A Nanobody on the Helix-and-Strand Face of a Clostridial DUF1330 Protein

The surface considered here belongs to a DUF1330 domain-containing protein from Clostridia. The binder, a nanobody, covers a face built from one helix, neighboring strands and the loops between them. Small and greasy residues form the middle of this face, and charged residues stand around it. No laboratory measurements were used: the structures and the binding effects alike are computational predictions. Numbering runs sequentially along each chain.

Target sequence: MEVDVLSLDINVEEFRKFKKSEDQGPVVMLNLLKFKPDGGAQRYGRYASQVEKMVTDRGGKTVYAGLAGELLTGSEEWDAVLLVRYPSRQAFLDMIKSAEYQKAHKDREAALERAVLYETRPGDLRSMGV
Starting nanobody sequence: QVQLVESGGGLVQAGGSLRLSCTASGYPFRLLTMAWYRQAPGKERELVAAIGTGGSTKYADSVKGRFTISRDNTKNTVSLQMDSLKPEDTAVYYCNAELFSFSNYRTTNFWGQGTQVTVSS

The predicted pose of the binder on its target:
């Protein structure tokens, strides 16, 4: 059920492990985004504007959003980077299975040429801000 | 502030070719979705071709097989090769750059001044 909402190219075994995790702590979801050339960024904007409230209603927060700059090393080109913190894995799961999110997700699918969604576990990092 | 400078327009006989070029400055070029639009007298501006940051392309049906959009990230240019030109292709052609903003979840479009393409029969 939730697998269908995220993407056709979802790593099913990784998602199953995510759902079964006993870790109750916060997660930060890394999004790498590549927009489709004809209207992709506009469609992503519609998706993001709708989803922002869905995230905050569940205690989440966007902690970083930026457009890619120069690719100083490596070979993978992306348009944008987005980090979204959720207070728990369950908060994320509750959002993605909601009917409201499932409707909005169609705009995300129509917006992106390709994307990465990678679960990360926040570290104890001093002076993270600048 | 993205600035776009166009070149390559002119008068050409039907069946001929032209190459339009547009140089962008003021923002990292590889992050811009680039496109060519055209506007014929009495008509609305229409998309001709778009090229994404990764090189994926989209063409209007009326130009498929005749026009080719390309980008050169080293020279910060987007080009439109126009072959097998028809009188119906007569229009002002505009270079366009599109930039997404997380501040308002909207795109901002930047436009060149336009270059006239006239195809005589």
């Amino acid at each position: 059920m939730e697998v269908d909402v995220l993407s056709l190219d979802i790593n099913v075994e990784e998602f199953r492990k995510f759902k079964k995790s006993e870790d109750q702590g916060p997660v930060v979801m890394l999004n790498l985004l590549k927009f489709k050339p004809d209207g992709g960024a506009q469609r992503y904007g519609r998706y993001a504007s709708q989803v922002e409230k869905m995230v905050t209603d569940r205690g989440g927060k966007t902690v970083y959003a930026g457009l890619a700059g120069e690719l100083l090393t490596g070979s993978e080109e992306w348009d944008a980077v987005l980090l979204v913190r959720y207070p728990s894995r369950q908060a994320f799961l509750d959002m993605i299975k909601s009917a409201e999110y499932q409707k909005a997700h169609k705009d995300r699918e129509a917006a992106l040429e390709r994307a990465v969604l990678y679960e990360t576990r926040p570290g104890d990092l001093r002076s993270m801000g600048v | 502030q993205v600035q776009l400078v166009e070149s390559g327009g002119g008068l050409v006989q039907a069946g001929g070719s032209l190459r339009l070029s547009c140089t962008a400055s003021g923002y990292p070029f590889r992050l811009l979705t680039m496109a060519w639009y055209r506007q014929a007298p009495g008509k609305e501006r229409e998309l001709v071709a778009a090229i994404g940051t990764g090189g994926s392309t989209k063409y209007a049906d009326s130009v498929k097989g005749r026009f080719t959009i390309s980008r050169d990230n080293t020279k910060n240019t987007v080009s439109l090769q126009m072959d097998s030109l028809k009188p119906e292709d007569t229009a002002v052609y505009y270079c366009n750059a599109e930039l997404f903003s997380f501040s308002n979840y909207r795109t901002t479009n930047f436009w060149g001044q336009g270059t006239q393409v006239t195809v005589s029969s």

In the starting model, the third binding loop (CDR3) supplied the greasy contacts. Binder Phe100 lay against target Phe35, Ala41 and Gly45, and binder Phe102 against target Ala65, Gly66, Leu67, Ala80 and Leu82. CDR1 and CDR2 met the charged rim, where binder Arg30 paired with target Glu70 and binder Lys58 with target Asp38. Each mutant below was built on the reference, meaning the best predicted design so far, and replaced it only if predicted to bind better.

1. The first mutant combined Thr33→Ser in CDR1, Gly54→Tyr in CDR2, and Phe102→Tyr and Thr107→Asp in CDR3. In the reference, Thr33 touched target Pro37, Gly54 grazed target Lys34, Phe102 filled the greasy patch around target Leu67, and Thr107 rested on target Ala41 and Gln42. Within the binder, these changes were predicted to decrease affinity for the target by a wide margin. No reliable placement emerged for the new side chains, so the cause stays open; one possibility is that Tyr102 brought a polar hydroxyl into a nonpolar patch.

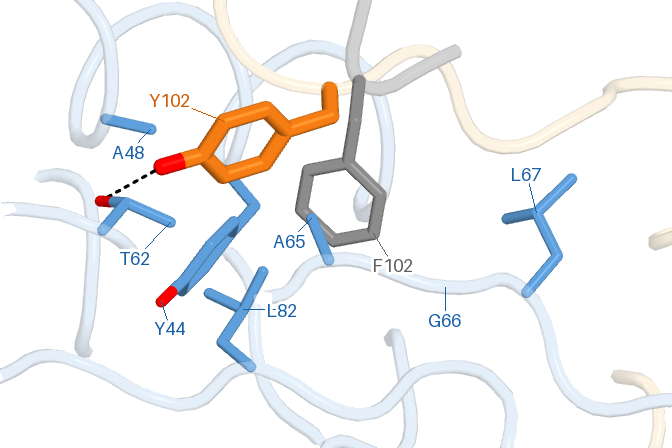
Phe102→Tyr, with the old side chain in gray, the new one in orange and target residues including Ala65, Leu67 and Leu82 in blue. These views use one predicted model apiece and draw its polar contacts as dashes; the description keeps to bonds found in a majority of the models.

2. The next mutant carried Gly54→Leu alone. Gly54, in CDR2, has no side chain and made only marginal contact with target Lys34. According to the prediction, the variant bound the target worse than the reference. Its contacts could not be modelled with confidence, but a bulky, nonpolar side chain was probably a poor match for a charged neighborhood.

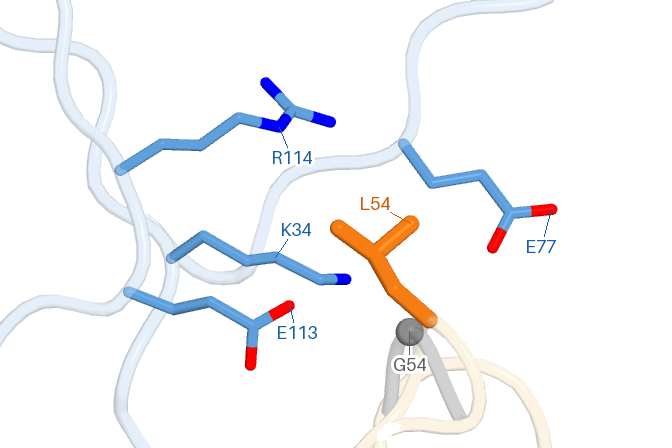
Gly54→Leu beside target Lys34, Glu77 and Glu113.

3. Leu31→Tyr changed a CDR1 residue that lay against target Ala68 and Gly69. Predicted binding call for this mutation: improved relative to the reference. Tyr31 now covered target Leu67 and Gly69, and neighboring Arg30 also came to rest on Gly69. The larger aromatic side chain probably offered more surface to this part of the target. The mutant became the reference, carrying Tyr31 forward.

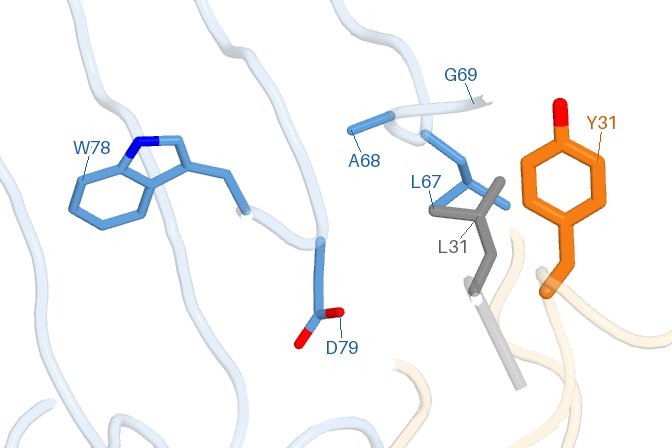
Leu31→Tyr near target Leu67, Ala68 and Gly69.

4. Four mutations followed together: Tyr31→Phe in CDR1, Ala50→Met and Ile51→Phe in CDR2, and Phe100→Asn in CDR3. Tyr31 covered target Leu67 and Gly69, Ala50 touched target Pro37, Ile51 skirted the same proline, and Phe100 sat against target Phe35, Ala41 and Gly45. Predicted status of the mutant: affinity greatly diminished versus the reference. The model gave no dependable new contacts. Asn100 may have mattered, since it put a polar group where an aromatic ring had met greasy residues, but the four effects cannot be separated.

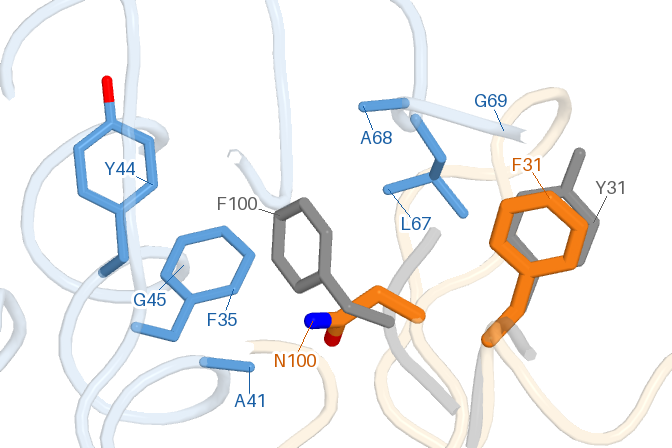
Tyr31→Phe and Phe100→Asn, laid onto the earlier design's pose, near target Phe35, Ala41 and Leu67.

5. Thr53→Arg altered a CDR2 residue that hydrogen-bonded to target Asp79. Assessed computationally, the mutant outperformed the reference. The arginine side chain hydrogen-bonded to the backbone of target Ala68 and Trp78 and lay against Ala68, while the threonine's bond to Asp79 was gone. Its longer reach and several polar groups plausibly account for the gain. Arg53 joined Tyr31 in the new reference.

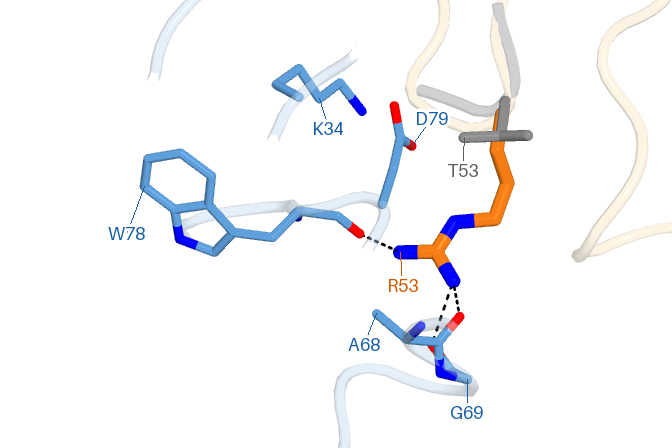
Thr53→Arg near target Ala68, Trp78 and Asp79.

6. Arg30→His was made in CDR1, where the arginine touched target Gly69 and Glu70 and formed a salt bridge with Glu70. Within the binder, this change was predicted to decrease affinity for the target. His30 kept contact with Gly69 and hydrogen-bonded to its backbone, but the salt bridge disappeared. Histidine is mostly uncharged at neutral pH, so weaker attraction to Glu70 is a likely reason.

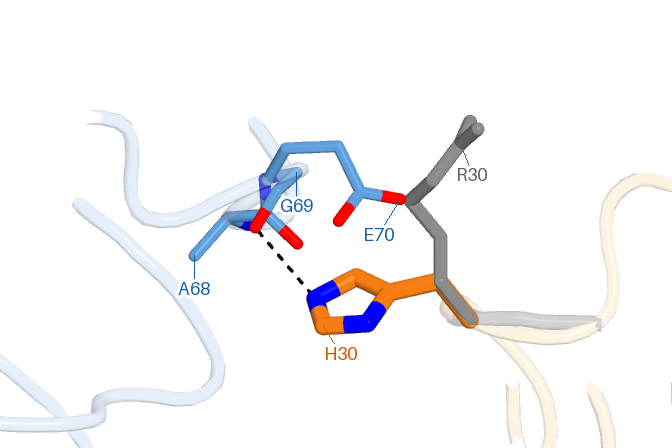
Arg30→His near target Gly69 and Glu70.

7. This mutant joined Ala50→Ile and Gly52→Ala in CDR2 with Glu98→His and Leu99→Tyr in CDR3. Ala50 rested on target Pro37, which Gly52 only brushed; Glu98 was at the edge of target Gly39 and Ala41, and Leu99 at the edge of target Leu67. According to the prediction, the variant bound the target far worse than the reference. With no trustworthy placement, the contacts cannot say why. Added bulk at positions 50 and 52, close to Pro37, is one candidate.

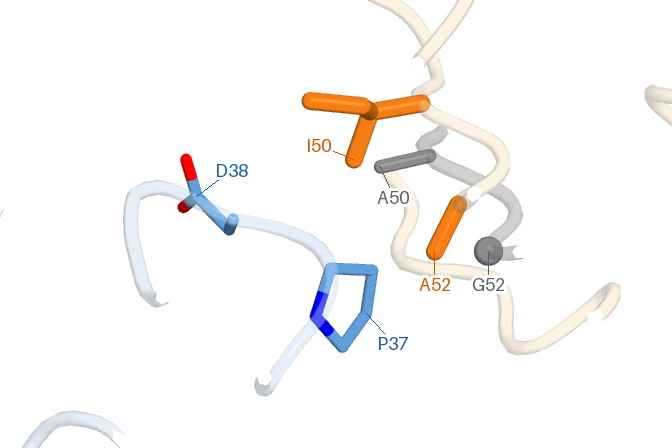
Ala50→Ile and Gly52→Ala near target Pro37 and Asp38.

8. Here Arg30→Lys in CDR1 and Gly54→Ser in CDR2 were combined with Phe102→Leu and Asn104→Thr in CDR3. Arg30 bridged to target Glu70, Gly54 grazed target Lys34 and Glu77, Phe102 covered target Ala65, Gly66, Leu67 and Ala80, and Asn104 had no steady contact. Predicted binding call for the set: improved relative to the reference. Lys30 preserved the salt bridge, and Ser54 gained hydrogen bonds to Lys34 and Glu77. Leu102 gave up Ala80, Thr104 stayed free, and Tyr105 lost its contact with target Glu52. The small polar Ser54 may have helped, though no single mutation can be credited. All four entered the reference.

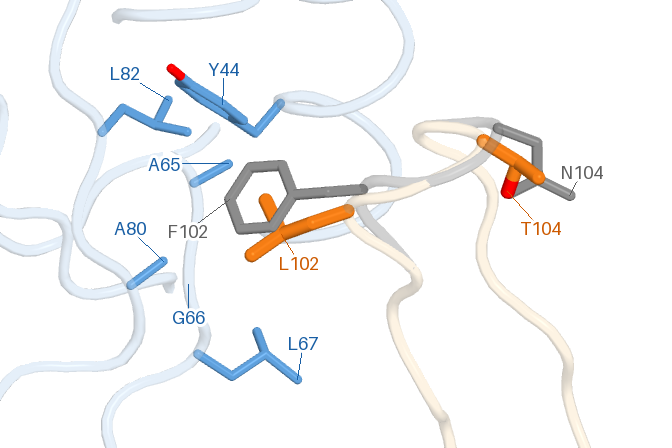
Phe102→Leu and Asn104→Thr near target Ala65, Leu67 and Ala80.

9. Ser54→Arg in CDR2 was tested with Leu102→Phe, Ser103→Arg and Tyr105→Phe in CDR3. Ser54 hydrogen-bonded to target Lys34 and Glu77, Leu102 covered target Ala65, Gly66 and Leu67, Ser103 had no steady contact, and Tyr105 lay on target Gly45 and Ala48. Predicted status of the mutant: affinity diminished versus the reference. Phe102 regained Ala80, and Phe105 extended to target Ser49 and Glu52. Arg54 bonded instead to the backbone of target Gly69 and Trp78, Arg103 remained free, and Phe100 lost target Phe35. Losing the Ser54 bonds may have contributed, but the effects are entangled.

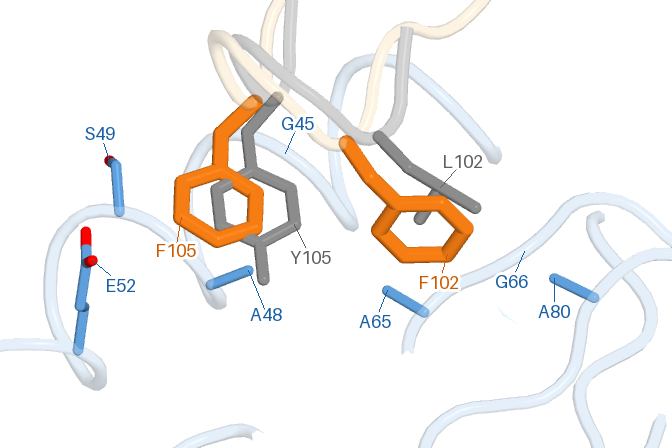
Leu102→Phe and Tyr105→Phe near target Ala48, Glu52 and Ala80.

10. Ile51→Thr changed a CDR2 residue at the margin of target Pro37. Assessed computationally, the mutant performed much like the reference, which was kept. Thr51 made the same slight contact, so the greasy isoleucine side chain probably contributed little here.

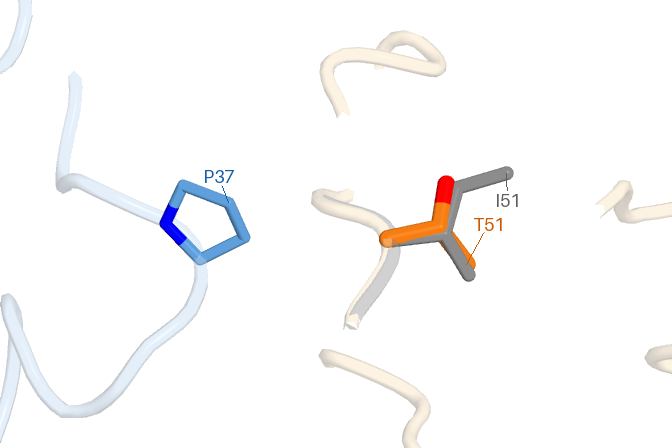
Ile51→Thr near target Pro37.

11. Tyr31→Trp and Ala50→Gly were combined with Tyr105→Leu and Thr107→Glu. Tyr31 covered target Leu67 and Gly69, Ala50 touched target Pro37, Tyr105 lay on target Gly45 and Ala48, and Thr107 on target Ala41 and Gln42. Within the binder, these changes were predicted to decrease affinity for the target sharply. The new contacts could not be resolved. Glu107 may have been costly, placing a charge beside nonpolar Ala41, but nothing isolates it.

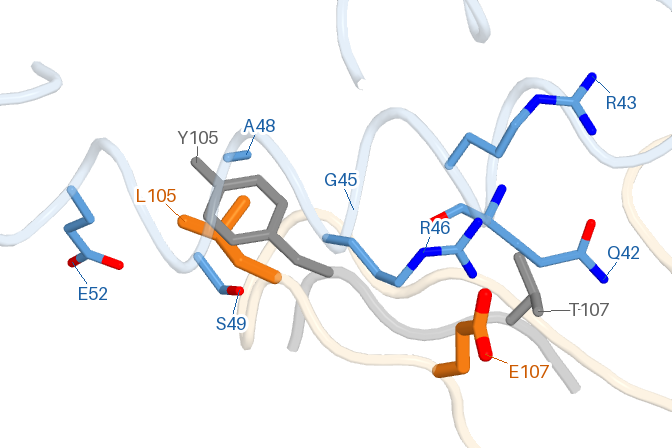
Tyr105→Leu and Thr107→Glu near target Gln42, Gly45 and Ala48.

12. Gly52→Ile was made alone in CDR2, where the glycine just met target Pro37. According to the prediction, the variant bound the target far worse than the reference. The model offered no reliable new arrangement; a branched, bulky side chain probably did not fit where glycine had left room.

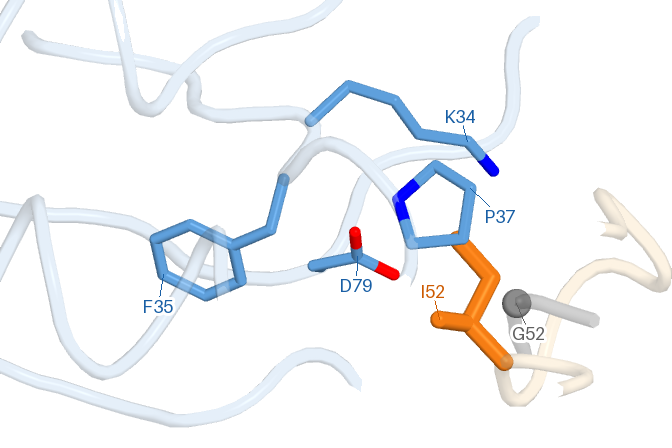
Gly52→Ile near target Lys34, Phe35 and Pro37.

13. The next set was Ile51→Trp and Thr57→Val in CDR2, and Phe100→Tyr and Leu102→Trp in CDR3. Ile51 and Thr57 were peripheral to target Pro37, whereas Phe100 met target Phe35, Ala41 and Gly45, and Leu102 met target Ala65, Gly66 and Leu67. Predicted binding call for the set: greatly weakened relative to the reference. No dependable contacts were available to explain it. The much larger Trp102 may have overfilled leucine's place.

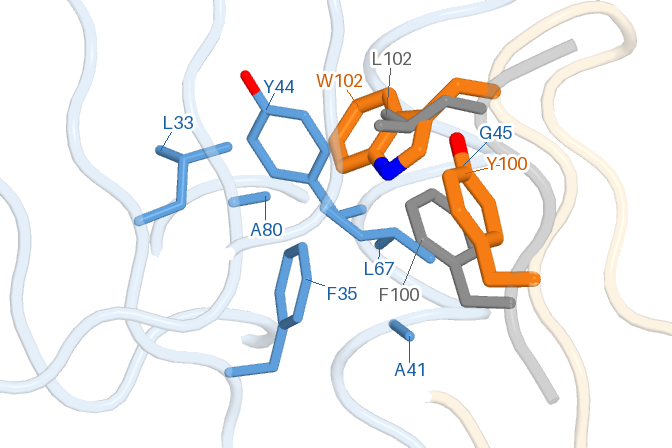
Leu102→Trp and Phe100→Tyr near target Phe35, Tyr44 and Leu67.

14. Phe100→Tyr was then examined by itself, against the same contacts with target Phe35, Ala41 and Gly45. Predicted status of the mutant: affinity greatly diminished versus the reference. Yet Tyr100 kept all three contacts and added target Tyr44, while Tyr105 regained Glu52. The contacts therefore do not explain the loss; an unfavorable burial of the added hydroxyl is only a possibility.

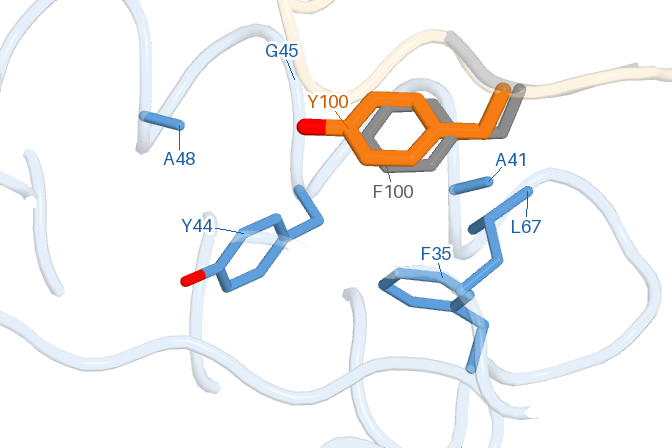
Phe100→Tyr near target Phe35, Ala41 and Tyr44.

15. Thr107→Val altered a CDR3 residue resting on target Ala41 and Gln42. Assessed computationally, the mutant performed about like the reference, which remained in place. Val107 touched the same two residues. Valine is close to threonine in size, and the hydroxyl it lacks was apparently not important.

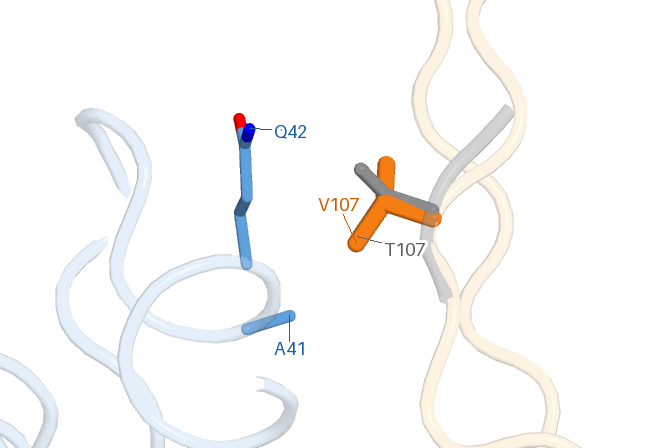
Thr107→Val near target Ala41 and Gln42.

16. Arg53→Trp and Ser54→His in CDR2 were joined with Phe100→Leu and Leu102→Tyr in CDR3. Arg53 hydrogen-bonded to the backbone of target Ala68 and Asp79, Ser54 bonded to target Lys34 and Glu77, Phe100 met target Phe35, Ala41 and Gly45, and Leu102 covered target Ala65, Gly66 and Leu67. Within the binder, these changes were predicted to decrease affinity for the target severely. The mutant's contacts were too uncertain to read. Losing the aromatic ring at position 100 is one plausible factor among several.

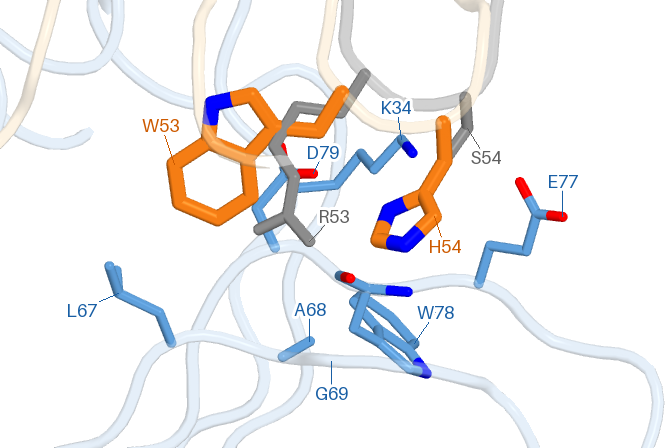
Arg53→Trp and Ser54→His near target Lys34, Ala68 and Glu77.

17. Three CDR2 mutations, Arg53→His, Ser56→Asp and Lys58→Pro, accompanied Leu102→Phe in CDR3. Arg53 bonded to the backbone of target Ala68 and Asp79, Ser56 hydrogen-bonded to target Glu113, Lys58 lay against target Asp38, and Leu102 covered target Ala65, Gly66 and Leu67. According to the prediction, the variant bound the target far worse than the reference. Its placement was unreliable, but Asp56 would have set a negative charge near negative Glu113, a likely source of repulsion.

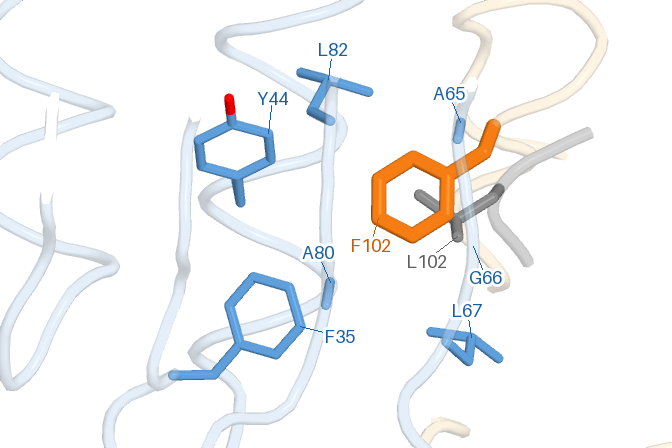
Leu102→Phe near target Ala65, Leu67 and Ala80.

18. Glu98→Asp shortened a CDR3 side chain that skimmed target Gly39, Ala41 and Gln42. Predicted binding call for this mutation: greatly weakened relative to the reference. Asp98 kept the charge but held no steady contact with the target. The shorter reach may matter, although such slight contacts hardly account for so large a loss.

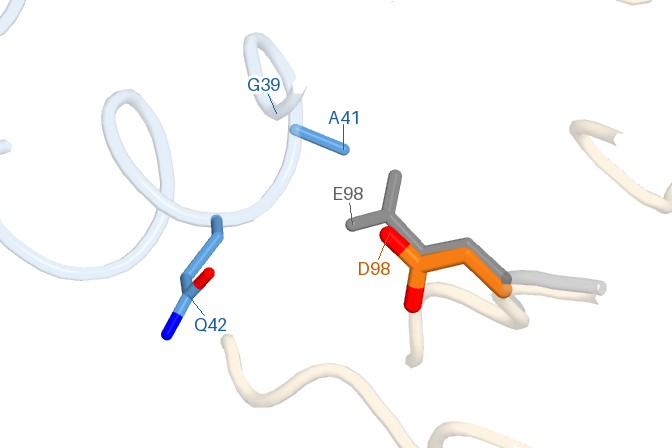
Glu98→Asp near target Gly39, Ala41 and Gln42.

The best predicted design was therefore the mutant from paragraph 8, with Lys30, Tyr31, Arg53, Ser54, Leu102 and Thr104. Its computed binding was far better than that of the starting nanobody.

Final nanobody sequence: QVQLVESGGGLVQAGGSLRLSCTASGYPFKYLTMAWYRQAPGKERELVAAIGRSGSTKYADSVKGRFTISRDNTKNTVSLQMDSLKPEDTAVYYCNAELFSLSTYRTTNFWGQGTQVTVSS

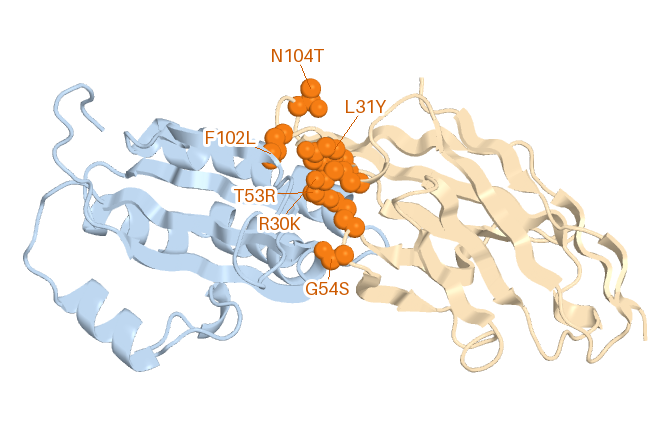
The whole final complex, with the target in pale blue, the binder in pale orange and the side chains that differ from the start as orange spheres.

For this target, the predictions favor a greasy CDR3 center and a polar, well-matched rim. Position 100 calls for phenylalanine against target Phe35, Ala41 and Gly45; even tyrosine alone was costly. Position 102 calls for a nonpolar side chain near target Leu67. Leucine and phenylalanine both appeared in strong designs, while tyrosine and tryptophan appeared only in failing combinations.

At the rim, position 30 favors a full positive charge facing target Glu70, position 31 favors tyrosine over leucine, and position 53 favors arginine over threonine. Position 54 seems to suit a small polar residue: leucine alone was unfavorable, but serine's benefit was never isolated. Position 52 favors glycine, and position 98 favors glutamate over aspartate, for reasons the contacts leave unclear. Positions 51 and 107 tolerated threonine and valine respectively. The predictions advise against bulk at position 52 and polar additions at position 100. They also suggest caution with acidic residues at positions 56 and 107, although those were tested only in combinations.